The target is the flagellar protein FlgN, from the Terrabacteria group.

Target sequence: MHMGSTAGQLRQILERELAIHRELLRLARSRHLLLKQGRFDEAADLAVLEAAYIVTLRELEARRRQLRHKTSTTVPDVATFTRQIATLVRGLGAVERANRTLWSERVLAPALAAIASASTSQAQARLN

Starting binder sequence: MSDEEVRRLVRELLELARSIVRDFIEEGDPVRRELARVAGDIFLFIPEALIRRHRRERRRRRR

Predicted starting complex, target first:
């Protein structure tokens, strides 16, 4: 493997970051379909993959920041990478908000309502 | 998986989520903040889904 210039290393990290953002969006869209179908265990499995990608993304961003401190070298196409990533993050945000809403409506809100009803029924039974 | 193992996993996921969100927010641009929100939602969803699955599986086994 060529050790490469610092600019080459920075470009490789940006390419990996871009690919990870694309995967996150793909997985989020797949999880949305699973949630709509009530396939919650499979949706959780996809979310674990999304979490692993987010951890990797954090590591890549930290390495990129460290390399930039060592040099003033400019990576060609940084603005293009940044614009593409921004578009993906906005799309990912929209899908994840829809996933959260669907999960809350289908699972969390009914569970909370059931807990509240059980507590009221217990209080009523005691007064009788 | 025991109730205590589920609780420990939830705590670990929330601690990791807090660390990741802090790093994204400290860079201070709107795109990073949106990614931090996405990460927080994913790291919340996982334990909520695991707890639901765990409770459902326990009911099935005891019947």
């Amino acid at each position: 493997m060529h050790m490469g210039s610092t600019a080459g290393q920075l470009r490789q990290i940006l390419e990996r970051e871009l690919a990870i953002h694309r995967e996150l969006l793909r997985l989020a869209r797949s999880r949305h379909l699973l949630l709509k179908q009530g396939r919650f265990d499979e949706a959780a499995d996809l979310a674990v993959l999304e979490a692993a990608y987010i951890v990797t993304l954090r590591e890549l961003e930290a390495r990129r920041r460290q390399l930039r401190h060592k040099t003033s070298t400019t990576v060609p196409d940084v603005a293009t990478f940044t614009r593409q990533i921004a578009t993906l993050v906005r799309g990912l945000g929209a899908v994840e908000r829809a996933n959260r809403t669907l999960w809350s409506e289908r699972v969390l809100a009914p569970a909370l309502a059931a807990i509240a009803s059980a507590s009221t029924s217990q209080a009523q039974a005691r007064l009788n | 998986m025991s109730d205590e193992e589920v609780r420990r996993l939830v705590r670990e996921l929330l601690e990791l989520a807090r660390s990741i969100v802090r790093d994204f927010i400290e860079e201070g641009d709107p795109v990073r903040r949106e990614l931090a929100r996405v990460a927080g939602d994913i790291f919340l969803f996982i334990p909520e889904a695991l707890i639901r699955r765990h409770r459902r599986e326990r009911r099935r086994r005891r019947r």

All structures and binding outcomes here are computational predictions, not measurements.

## Candidate 1

Problem: Binder V6 has no steady target contact, while V31 rests against target A86 and V89. Do V6→A and V31→A make the starting design stick better?

Solution: No, predicted binding is far worse. A31 reaches only target A86, and binder F45 loses target R31 and L35. Reduced hydrophobic packing may explain this, though V6→A could also disturb the binder's fold. The starting design remains the working design.

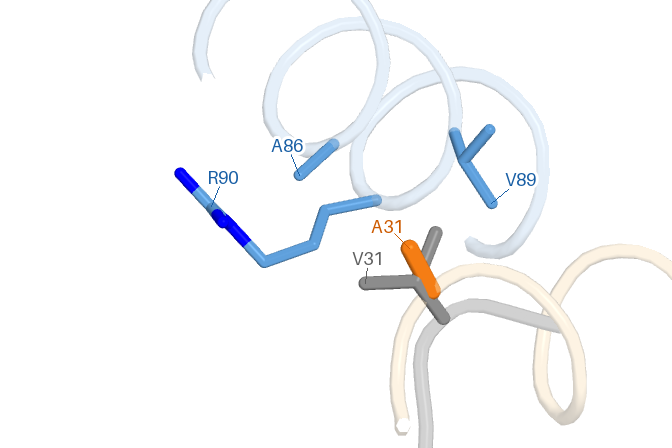
Binder V31→A near target A86 and V89, with the old side chain gray, the new one orange and target residues blue. Only one of the repeated predictions is pictured each time, with dashes for its possible hydrogen bonds; the text follows the consensus of the predictions, so the two can differ.

## Candidate 2

Problem: Binder I42 touches target E50, A51 and E96, and R52 touches target F40. Is I42→V with R52→L a gain or a loss?

Solution: Seemingly a gain, by prediction, and this becomes the working design. V42 contacts target A47, E50, A51 and I54, while L52 meets target W103. The smaller valine may seat more closely, and leucine suits an aromatic face, but neither change is tested alone.

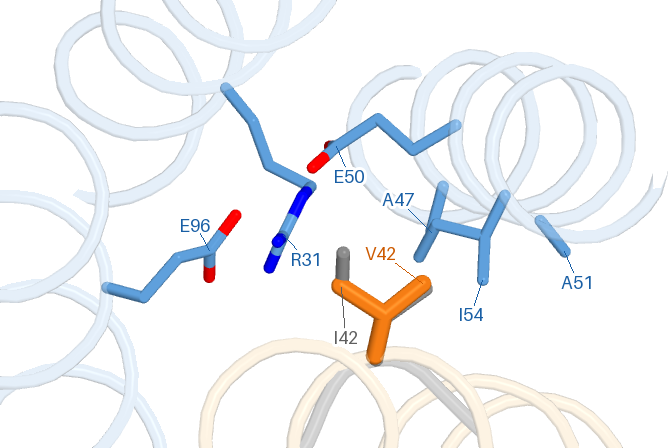
Binder I42→V among target A47, E50, A51, I54 and E96.

## Candidate 3

Problem: Binder D41 makes a backbone hydrogen bond to target R100, and F43 lies on target A51 and I54. How would you describe the impact of D41→Q with F43→Y?

Solution: Negative, the prediction suggests. Q41 trades that bond for contact with target E96, while Y43 keeps both partners and hydrogen-bonds to the backbone of target A51. The new bond may not repay burying a polar hydroxyl or losing an acid near arginine.

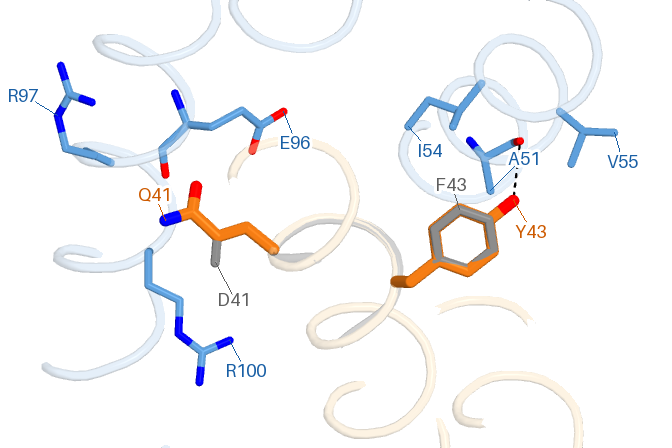
Binder F43→Y and D41→Q beside target A51, I54, E96 and R100.

## Candidate 4

Problem: Binder S19 hydrogen-bonds to target R58, and F45 nestles among target R31, L35, A43, A44, A47 and W103. What would you expect from S19→N with F45→V?

Solution: Expect weaker binding. N19 loses its bond, and V45 retains only target A44, A47 and W103. Valine probably underfills a pocket that suits a large ring.

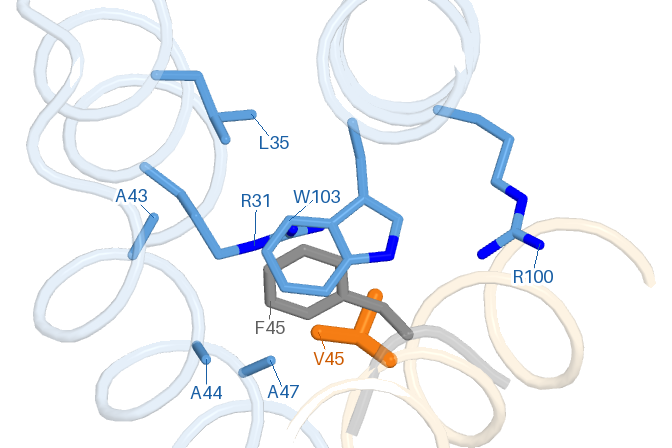
Binder F45→V amid target R31, L35, A43, A44, A47 and W103.

## Candidate 5

Problem: Binder F24 covers target I54, R58 and E61, and R56 forms a salt bridge with target D41. Do F24→E and R56→K strengthen binding?

Solution: No, computed binding falls sharply. Neither new residue holds a steady contact. Glutamate is probably a poor cover for a hydrophobic patch bordered by an acid, and the lost bridge may add to the cost.

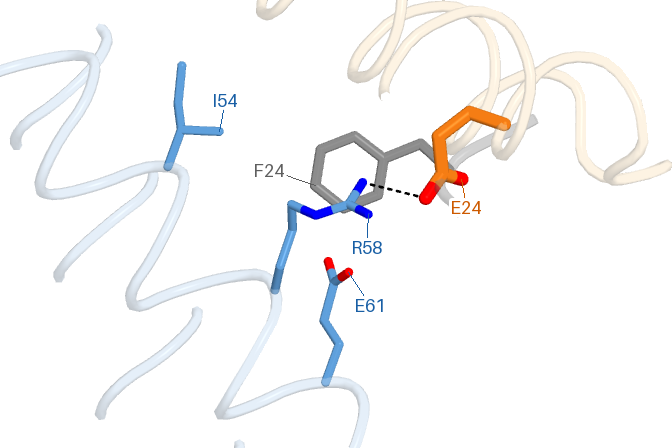
Binder F24→E beside target I54, R58 and E61.

## Candidate 6

Problem: Binder F43 sits on target A51 and I54, and I46 on target A47 and V48. Is F43→W with I46→L a gain or a loss?

Solution: A large predicted loss. L46 keeps the same partners, but W43 swaps target I54 for V55, and binder F24 also loses target I54. Bulkier or differently branched side chains may fit this closely packed surface badly.

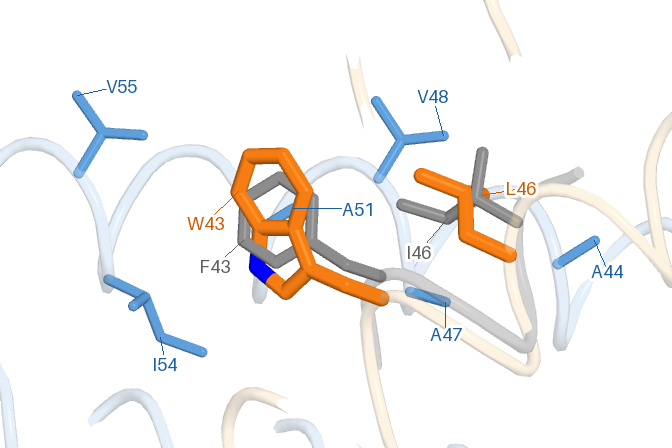
Binder I46→L and F43→W against target A47, V48, A51, I54 and V55.

## Candidate 7

Problem: Binder R37 hydrogen-bonds to the backbone of target G93 and lies against the like-charged target R97. Binder I46 touches target A47 and V48. What is the impact of R37→K with I46→V?

Solution: Most likely negligible, as modelled, so the working design stays. K37 has no steady contact, while V46 keeps both partners. Valine shares isoleucine's branching near the backbone, and relief from charge repulsion may offset the lost bond.

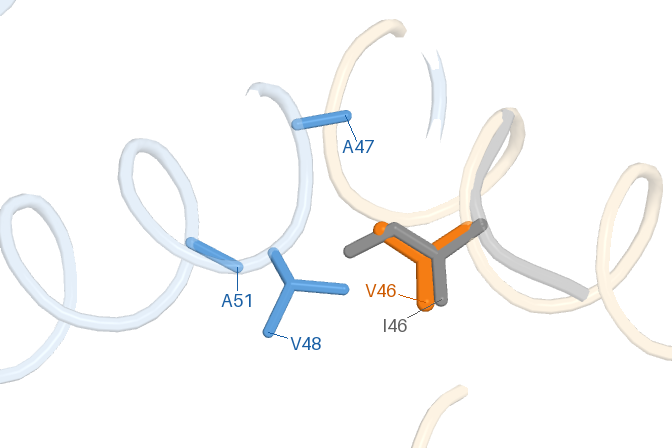
Binder I46→V near target A47, V48 and A51.

## Candidate 8

Problem: Binder F24 lies across target I54, R58 and E61, and D41 has its backbone bond to target R100. What would you expect from F24→H with D41→E?

Solution: Expect much weaker binding. E41 gains a salt bridge to target R100, but H24 has no steady partner. As with glutamate earlier, a more polar residue at 24 seems unable to replace phenylalanine's packing.

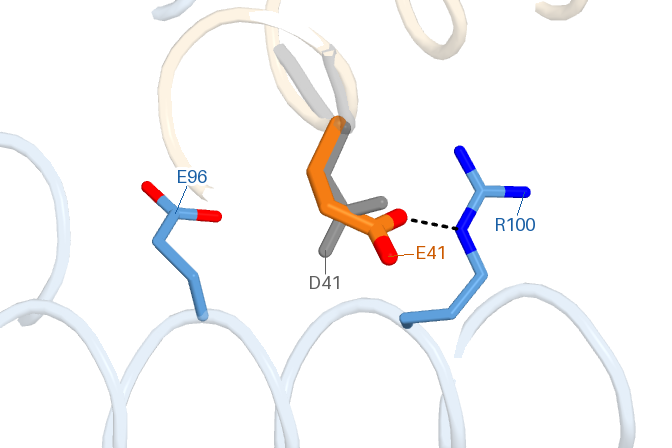
Binder D41→E near target E96 and R100.

## Candidate 9

Problem: Binder R37 contacts target G93 and R97, while V38 rests on target L92 and E96. Do R37→Y and V38→L tighten the grip?

Solution: No, predicted binding stays roughly where it was, and neither change is kept. Y37 finds no steady partner, and L38 retains both of valine's. Position 37 again looks dispensable, while 38 apparently has room for leucine.

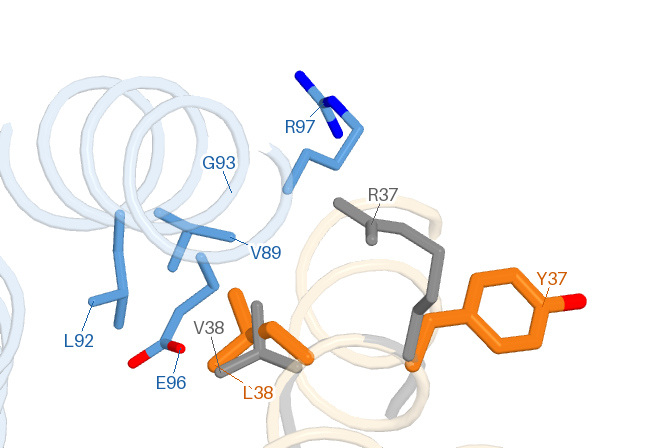
Binder V38→L and R37→Y near target L92, G93, E96 and R97.

## Candidate 10

Problem: Binder F43 touches target A51 and I54. Binder E48 forms a salt bridge with target R100, hydrogen-bonds to target W103, and leans on it and target L108. Is F43→L with E48→L a gain or a loss?

Solution: Seemingly a loss in computed binding. L43 keeps only target A51, and L48 only target W103. Leucine cannot supply glutamate's polar bonds, though thinner packing at 43 may matter too.

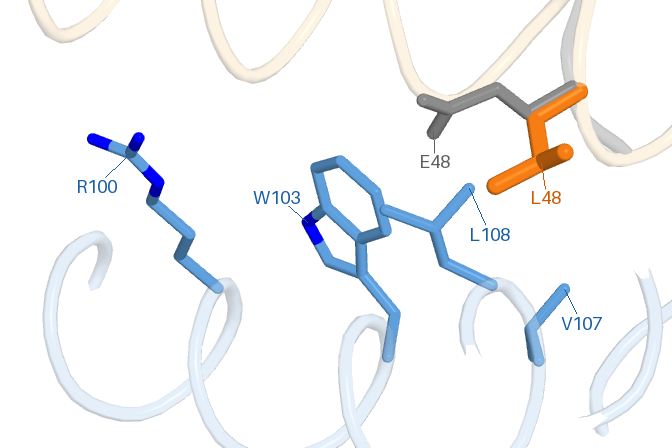
Binder E48→L beside target R100, W103 and L108.

## Candidate 11

Problem: Binder E34 touches target V89 and G93 and pairs with target R97, while E48 engages target R100, W103 and L108. How do E34→F and E48→A affect binding?

Solution: Negatively, most likely, according to the prediction. F34 lies on target V89 and R90, and A48 touches only target L108. Two salt bridges disappear, and nonpolar contact apparently fails to compensate.

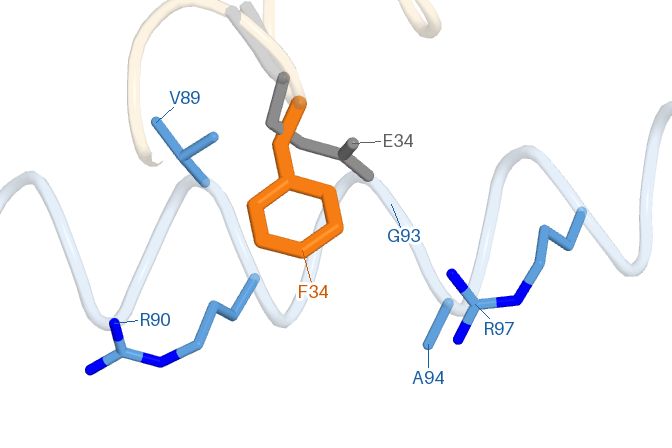
Binder E34→F near target V89, R90, G93 and R97.

## Candidate 12

Problem: Binder L16 only grazes target V55 and R58, whereas E48 bonds to target R100 and W103. What would you expect from L16→Y with E48→Q?

Solution: Expect far weaker binding. Y16 contacts target I54, R58 and E61, hydrogen-bonding to the last, while Q48 merely brushes target W103. Binder I20 and F24 both lose target I54. Tyrosine may displace these neighbours, and glutamine lacks the charge to pair with target R100.

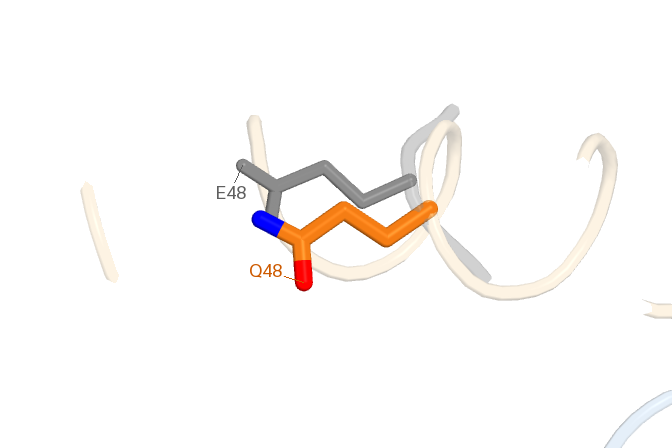
Binder E48→Q, with the old binder laid onto the new pose and no target residue close enough to draw.

## Candidate 13

Problem: Binder L16 skims target V55 and R58, and I20 presses on target I54 and R58. Do L16→F and I20→H improve binding?

Solution: No, modelled binding is much worse. Both new rings touch only target V55, and binder S19 loses its bond to target R58. Two rings a helical turn apart may crowd this edge of the interface.

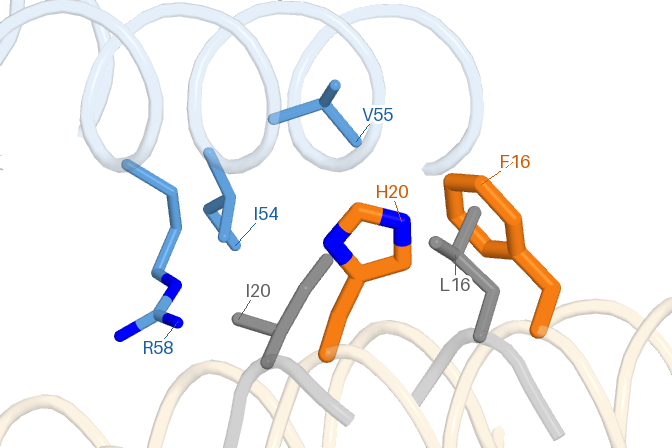
Binder I20→H and L16→F beside target I54, V55 and R58.

## Candidate 14

Problem: Binder L16 lightly touches target V55 and R58, and E34 forms a salt bridge with target R97. Is L16→F with E34→K a gain or a loss?

Solution: A predicted loss. F16 meets target V55, and K34 lies against target V89 and R90 without the bridge. A positive charge probably sits poorly among arginines. The previous candidate shares L16→F and falls further, suggesting that I20→H costs more than E34→K.

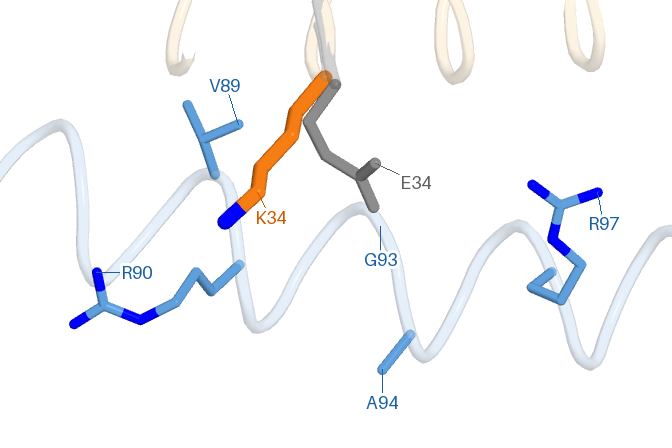
Binder E34→K near target V89, R90 and R97.

## Candidate 15

Problem: Binder R37 contacts target G93 and R97, and I46 sits against target A47 and V48. What is the impact of R37→Q with I46→W?

Solution: Strongly negative, as computed. Q37 just reaches target R100, W46 shifts to target V48 and A51, and binder F45 loses target L35. Since other changes at 37 seem tolerated, tryptophan's bulk is the likelier cause.

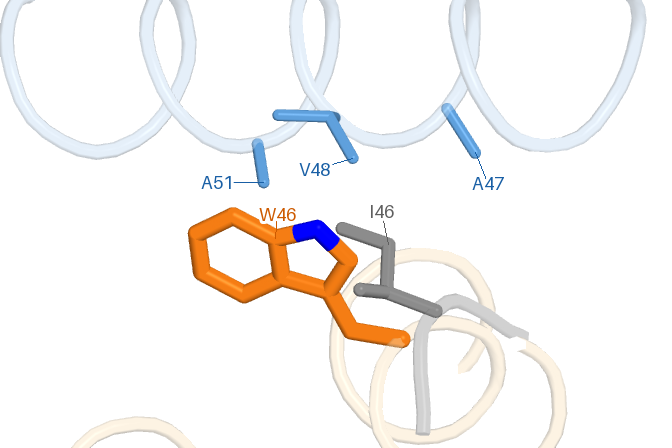
Binder I46→W near target A47, V48 and A51.

## Candidate 16

Problem: Binder E27 forms a salt bridge with target R65, and R32 forms one with target E61. What would you expect from E27→Q with R32→A?

Solution: Expect stronger binding, probably, and both changes join the working design. Q27 hydrogen-bonds to target E61 and rests against target R65, while A32 has no steady contact. Exposed salt bridges can be worth little, and a neutral amide may suit these mixed charges, but the contacts do not fully explain the gain.

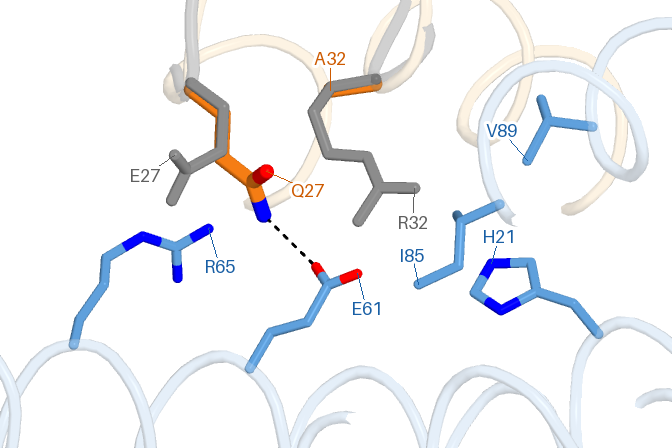
Binder E27→Q and R32→A near target H21, E61 and R65.

## What the predictions favor

The best design carries I42→V, R52→L, E27→Q and R32→A. It is predicted to bind far better than the start, through a confidently modelled interface.

Final binder sequence: MSDEEVRRLVRELLELARSIVRDFIEQGDPVARELARVAGDVFLFIPEALILRHRRERRRRRR

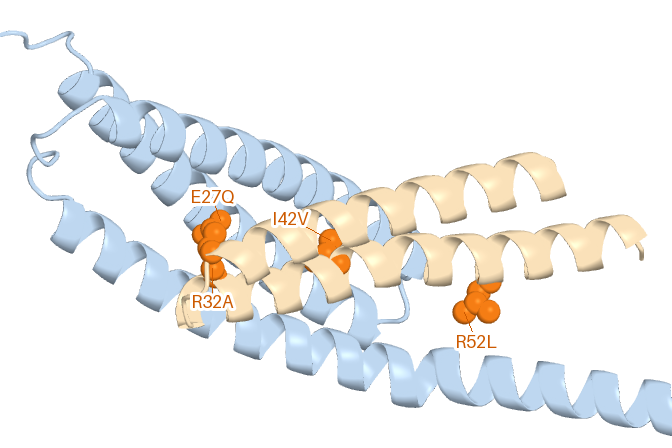
The final complex, with the target pale blue, the binder pale orange and changed side chains as orange spheres.

Because the changes come in pairs, each position's preference is an inference. The predictions favor a closely fitted hydrophobic centre: binder F24 and F43 on target I54, F45 in the pocket by target L35 and W103, and compact, branched residues at 42 and 46 against target A47. Binder I20, V31 and L52 extend this packing.

Around that centre, they favor acids at binder 34 and 48, facing target R97 and R100. At binder 27 and 32, neutral glutamine and alanine together are preferred to the original charges, while 37 and 38 allow some variation.

The modelled outcomes argue against polar residues at binder 24, shrinking 31 or 45, replacing phenylalanine at 43, removing the charge at 48, and placing rings at 16, 20 or 46.